Side chains at the interface of a minibinder and a leucocin-A immunity protein

The surface our binder covers is mostly helical, a stretch of aliphatic and aromatic side chains interspersed with lysines, aspartates and other polar groups. It belongs to the probable leucocin-A immunity protein of Leuconostoc gelidum, and the binder, 72 residues long, lays its first two helices against it.

The target sequence is: MRKNNILLDDAKIYTNKLYLLLIDRKDDAGYGDICDVLFQVSKKLDSTKNVEALINRLVNYIRITASTNRIKFSKDEEAVIIELGVIGQKAGLNGQYMADFSDKSQFYSIFER

The starting binder is: ESREEIVEWMRRAIKIIRKTRSSYEKARLADFLDLLAKALIRDGKENGPLSDEQRRLLEEAQALVKEVRAAQ

The predicted pose of the binder on its target:
Amino acid sequence: MRKNNILLDDAKIYTNKLYLLLIDRKDDAGYGDICDVLFQVSKKLDSTKNVEALINRLVNYIRITASTNRIKFSKDEEAVIIELGVIGQKAGLNGQYMADFSDKSQFYSIFER
Amino acid sequence: ESREEIVEWMRRAIKIIRKTRSSYEKARLADFLDLLAKALIRDGKENGPLSDEQRRLLEEAQALVKEVRAAQ
Repeated sequence: MRKNNILLDDAKIYTNKLYLLLIDRKDDAGYGDICDVLFQVSKKLDSTKNVEALINRLVNYIRITASTNRIKFSKDEEAVIIELGVIGQKAGLNGQYMADFSDKSQFYSIFER
Repeated sequence: ESREEIVEWMRRAIKIIRKTRSSYEKARLADFLDLLAKALIRDGKENGPLSDEQRRLLEEAQALVKEVRAAQ
């Protein structure tokens, strides 16, 4: 209960922060789509059963959309996206997503840190 | 996180809420501003009293949240 509230609060904070950073450019290619998704995710956070999975999908969408539209995020924007990525990676740390894929020498659990 | 970061984000949120025309967006952003205001209050209790400037910001934020919610 309490851990889920802290993670949920962080997800809300960073989702809203990124929205505030991008909203003035909503008419630029890709930015509008990202802002729309950020807004929809912020609405769903109160009712989702799996915050980590929702945020993981959000970060994937942001990165794909940015690549497609050649968006280069500012330092402040990137920092917020990274924090969202940390939240989303907790789904991978509890499952197969993190599969230790970045360490080619062996698969092992990352969450022993 | 830090008090100064909370204050910075409150100022950003207030600015965007005031220029946004959509009442639906205003309402969602007001909920976020309310969350930030509560964080500032908690910080003031834990890390020392707010400055006069910080208290005025908090009062402005609370008034804006109330205004937006009443208009819904």

All structures and effects described here come from computation, and none was measured in an experiment. Each mutant is made from the best design so far, the working design, and is compared with it.

What happens if the binder takes Ala13Tyr and Arg28Glu together? Ala13, in the first helix, only grazes the target's Leu20, while Arg28, in the second, rests on the target's Phe39 and Lys43. The mutant ranks far worse, and no reliable bound arrangement emerges. A bulky ring may crowd the interface, or the reversed charge may be unwelcome, but we cannot separate the two. The starting binder remains the working design.

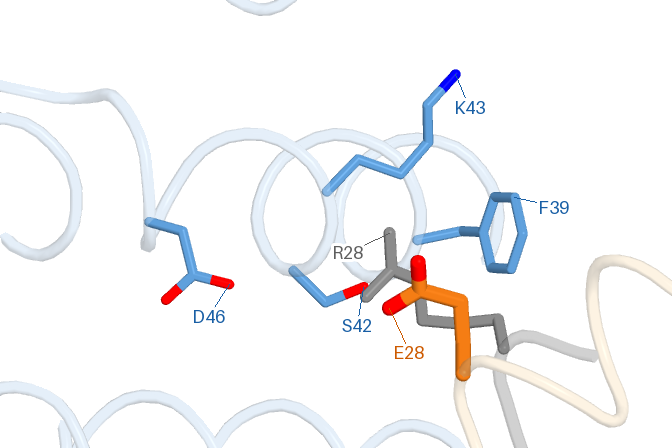
Arg28Glu is shown with the old side chain in gray, the new one in orange, and target residues Phe39, Ser42, Lys43 and Asp46 in blue. Only one of the repeated predictions is pictured each time, with dashes for its possible hydrogen bonds; the text follows the consensus of the predictions, so the two can differ.

How about exchanging two of the binder's glutamates, through Glu1Ser and Glu25Leu? Glu1, at the tip of the chain, hardly reaches the target's Tyr14. Glu25, in the second helix, hydrogen bonds to the target's Tyr19 and lies against its Phe39. Predicted binding is far weaker, and the pair is dropped. The binder can no longer be placed with confidence. Leucine cannot make that hydrogen bond, which makes it the likelier culprit, though this mutant alone cannot prove it.

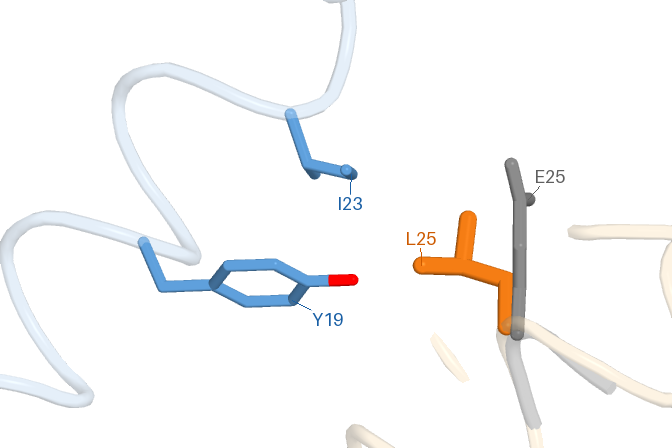
Glu25Leu appears with target residues Tyr19 and Ile23, the old binder overlaid on the new pose.

What if two aromatic residues of the binder become amides, with Trp9Gln and Phe32Gln? Trp9, in the first helix, covers the target's Lys17, Leu20 and Leu21, and Phe32, in the second, meets its Asn16 and Leu20. The modelled interaction gets much weaker, so neither substitution is kept. There is no trustworthy complex to inspect, but small polar groups plausibly make poor cover for the target's leucines.

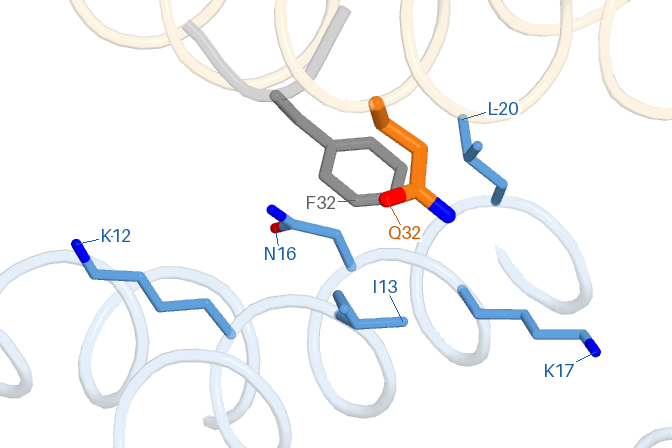
Phe32Gln is drawn beside target residues Lys12, Ile13, Asn16, Lys17 and Leu20.

And what would Trp9Tyr do alone, changing the binder's ring over the target's Lys17, Leu20 and Leu21? Predicted affinity is far higher, and this mutant becomes the working design. Tyrosine keeps the same partners. Elsewhere, the binder's Arg12 and Leu29 now reach the target's Leu20, and its Lys15 forms a salt bridge with the target's Asp24. In this setting, the smaller ring may let neighbouring side chains settle closer.

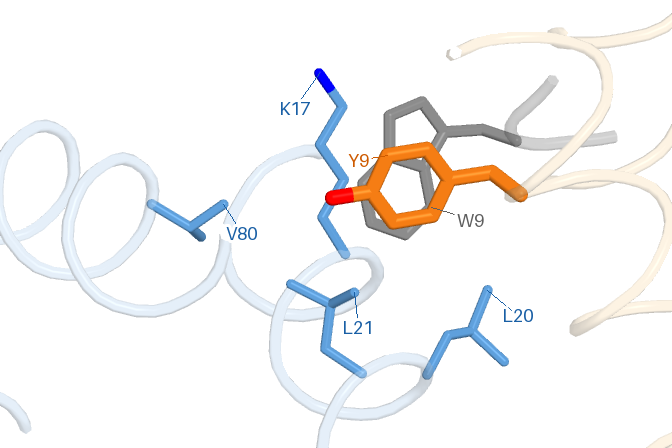
Trp9Tyr is seen with target residues Lys17, Leu20, Leu21 and Val80.

Suppose the binder now takes Tyr9Trp along with Ile16Arg. Tyr9 sits on the target's Lys17, Leu20 and Leu21, and Ile16, further along the first helix, touches its Ile23. Which way does the ranking move? The mutant ranks better, and both substitutions go forward. Trp9 holds the same patch, and Arg16 lies across the target's Leu20 and Ile23, although it approaches the like charge of Lys26 and the recent contacts of binder Arg12 and Lys15 disappear. Only Arg16 distinguishes this design from the start, so the gain over the start belongs to it. Its long stem probably covers nonpolar surface while its charged tip stays in water.

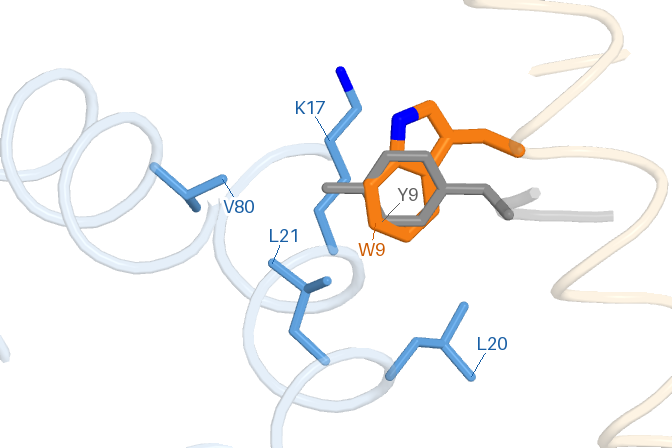
Tyr9Trp is pictured among target residues Lys17, Leu20, Leu21 and Val80.

What do you expect from Trp9Phe with Leu35Ile? The binder's Trp9 has its usual partners, and its Leu35, in the second helix, now leans on the target's Lys12. Predicted binding is about the same, and the working design stands. Phe9 retains the contacts of tryptophan, and Ile35 shifts to the target's Ile13. The binder's Glu5 gains a salt bridge to the target's Lys17, while its Tyr24 leaves the target's Phe39, so gains and losses may cancel.

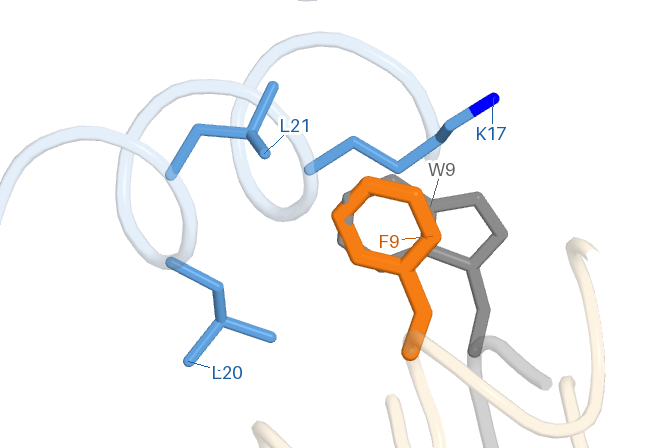
Trp9Phe is shown against target residues Lys17, Leu20 and Leu21.

How does the binder's second helix respond to Arg28Gln and Phe32Asn? Arg28 lies on the target's Phe39 and Lys43, and Phe32 now spans its Ile13, Asn16, Lys17 and Leu20. This mutant ranks far worse and is set aside. Gln28 still touches Phe39 and hydrogen bonds to the target's Asn16 and Ser42, but Asn32 keeps only Asn16, and the binder's Tyr24 and Leu29 lose their hold on Phe39 and Leu20. The new hydrogen bonds apparently fail to repay the cost of bringing polar groups into the interface.

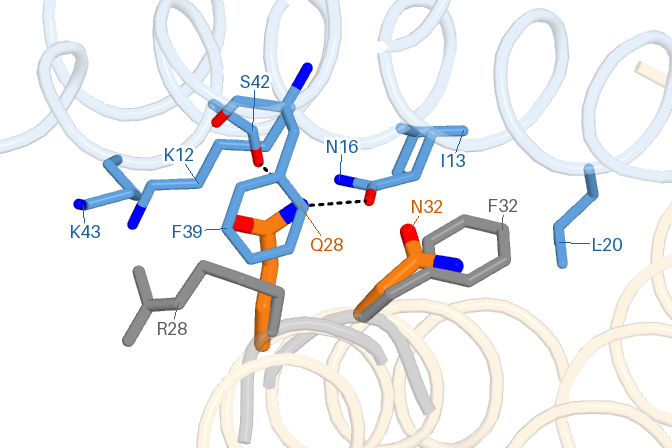
Arg28Gln and Phe32Asn appear with target residues Lys12, Ile13, Asn16, Leu20, Phe39, Ser42 and Lys43.

What does Glu1Asp do, shortening a binder side chain that in the working design forms a salt bridge with the target's Lys17? Predicted affinity is lower, so Glu1 stays. Asp1 finds no lasting partner, and the binder's Phe32 also loses touch with Lys17, though its Tyr24 gains a hydrogen bond to the target's Lys43. Aspartate has the same charge but probably lacks the reach.

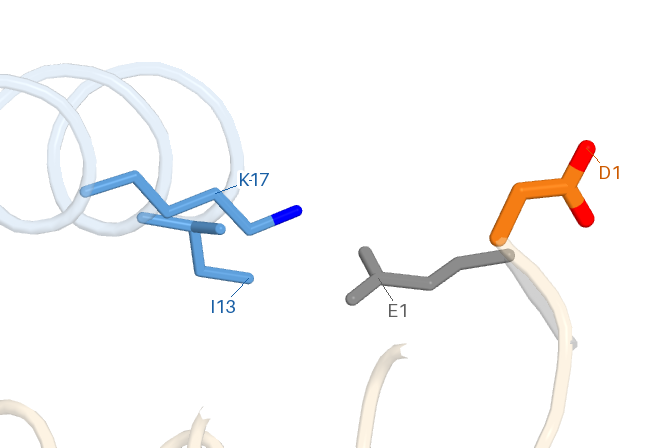
Glu1Asp is drawn with target residues Ile13 and Lys17.

Consider Trp9Lys and Lys19Asn, both in the binder's first helix. Trp9 covers the target's Lys17, Leu20 and Leu21, and Lys19 pairs with its Asp24. What follows? The modelled interaction gets far weaker, and the working design is unchanged. The binder's position becomes uncertain, so we can only infer that a positive charge beside Lys17, the missing ring or the lost salt bridge is responsible.

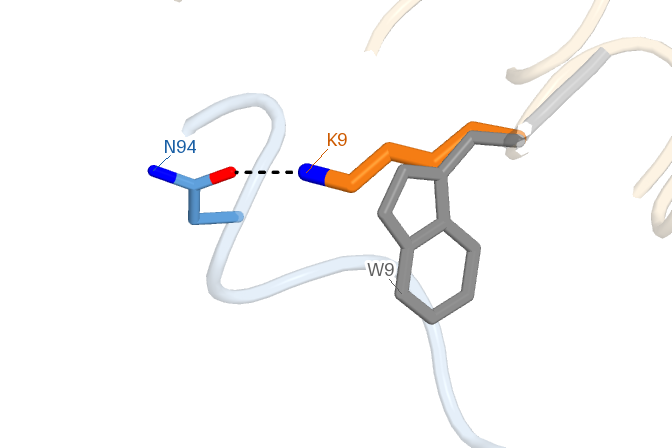
Trp9Lys is shown with target residue Asn94, the old binder superimposed on the new pose.

What about Glu25Leu by itself, at the binder residue that both touches and hydrogen bonds to the target's Tyr19? Predicted binding is far weaker, and Glu25 is retained. Again no dependable complex forms in the model, and this time a single substitution is enough. The carboxylate's bond to the tyrosine hydroxyl likely helps fix the binder in place, as a nonpolar side chain cannot.

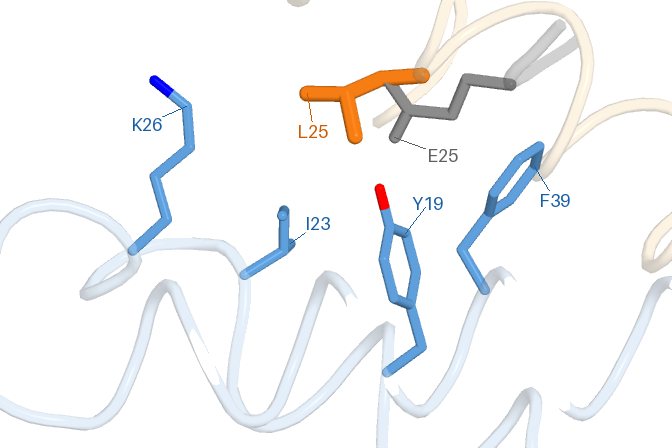
Glu25Leu is viewed with target residues Tyr19, Ile23, Lys26 and Phe39.

How does the binder fare with Phe32Gly, which removes the ring lying across the target's Ile13, Asn16, Lys17 and Leu20? The ranking is essentially unchanged, and the working design keeps Phe32. Gly32 merely brushes Asn16, but the binder's Arg28 gains a backbone hydrogen bond with that residue and its Leu29 moves against it. These adjustments may compensate. A side chain with broad contacts, then, need not be indispensable.

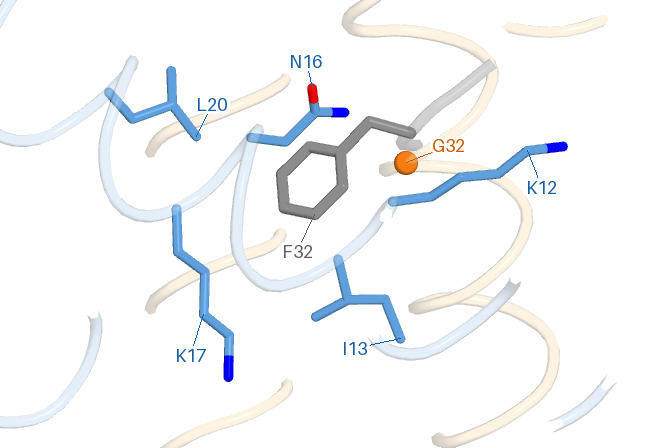
Phe32Gly is pictured with target residues Lys12, Ile13, Asn16, Lys17 and Leu20.

Where would you place a binder carrying Trp9Tyr and Arg16Trp? Trp9 meets the target's Lys17, Leu20 and Leu21, and Arg16 covers its Leu20 and Ile23, near Lys26. Predicted affinity holds about level, and the pair is not adopted. Tyr9 keeps Lys17 and Leu21, Trp16 rests on Ile23 and Lys26, and Leu20 passes to the binder's Arg12. The earlier advantage of tyrosine may depend on its neighbours, or Trp16 may offset it.

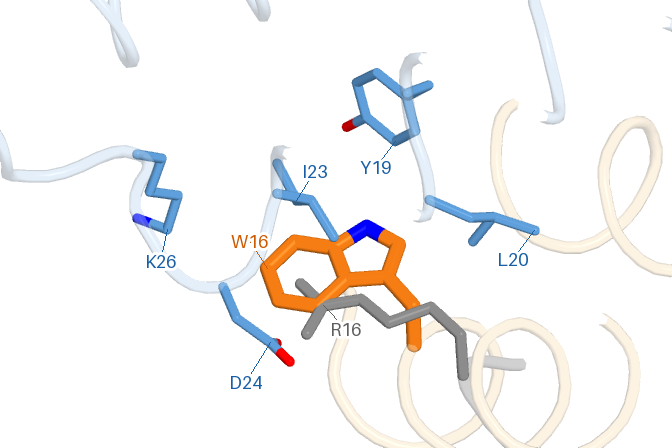
Arg16Trp appears alongside target residues Tyr19, Leu20, Ile23, Asp24 and Lys26.

What comes of Tyr24Glu with Leu35Ile, both in the binder's second helix? Tyr24 touches the target's Phe39, and Leu35 its Lys12. The modelled interaction gets stronger, making this the working design. Glu24 keeps Phe39 and adds both packing and a salt bridge with the target's Lys43, while Ile35 reaches its Asp9, Lys12 and Ile13. The charge pair is an appealing explanation, since the earlier mutant containing Leu35Ile brought no gain, but neither substitution is tested alone.

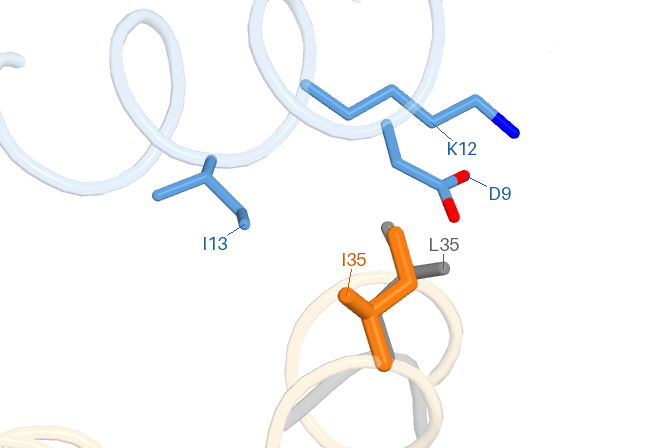
Leu35Ile is drawn next to target residues Asp9, Lys12 and Ile13.

And what of Phe32Asn alone, putting an amide where the binder's ring meets the target's Ile13, Asn16, Lys17 and Leu20? The mutant ranks worse, so Phe32 remains. Asn32 touches only Asn16, and new salt bridges from binder Arg16 to target Asp24 and from binder Glu24 to target Arg113 do not rescue it. Since glycine was tolerated in the previous working design, losing the ring is unlikely to be the whole reason. Asparagine may give up water here without finding good hydrogen bonds in return.

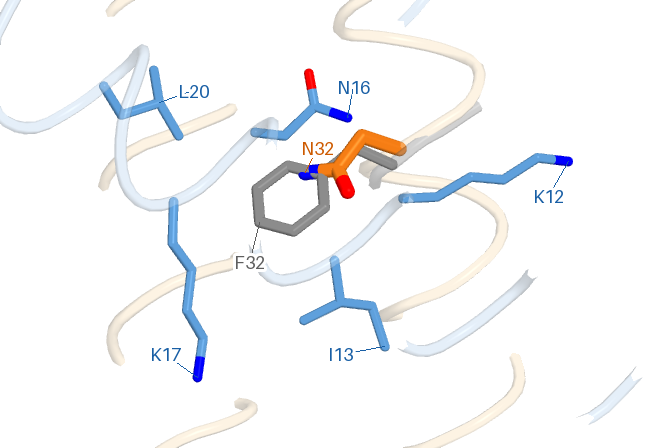
Phe32Asn is shown facing target residues Lys12, Ile13, Asn16, Lys17 and Leu20.

The best design overall carries Ile16Arg, Tyr24Glu and Leu35Ile. It ranks far better than the start, and its interface is predicted with confidence.

Its sequence is: ESREEIVEWMRRAIKRIRKTRSSEEKARLADFLDILAKALIRDGKENGPLSDEQRRLLEEAQALVKEVRAAQ

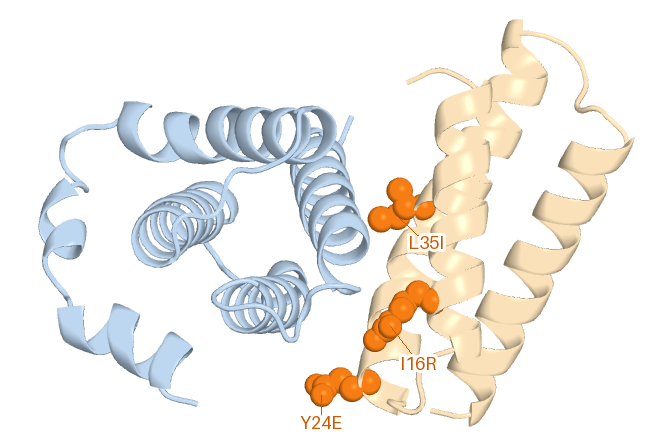
The whole final complex has the target in pale blue and the binder in pale orange, with side chains that differ from the start as orange spheres.

So what does this target want from a binder? The predictions favor an aromatic ring at binder position 9, over the target's Lys17, Leu20 and Leu21, and arginine rather than isoleucine at 16, across its Leu20 and Ile23. They favor glutamate at 25 for the target's Tyr19, and glutamate at 1 to reach its Lys17. Glutamate at 24, by the target's Lys43, and isoleucine at 35 are supported as a pair. The binder's Lys19 and Arg28 seem worth keeping, though they were changed only alongside other residues, and position 32 accepts phenylalanine or glycine. The predictions argue against leucine at 25, aspartate at 1 and asparagine at 32 and, on the evidence of paired substitutions, against glutamine or lysine in place of the ring at 9.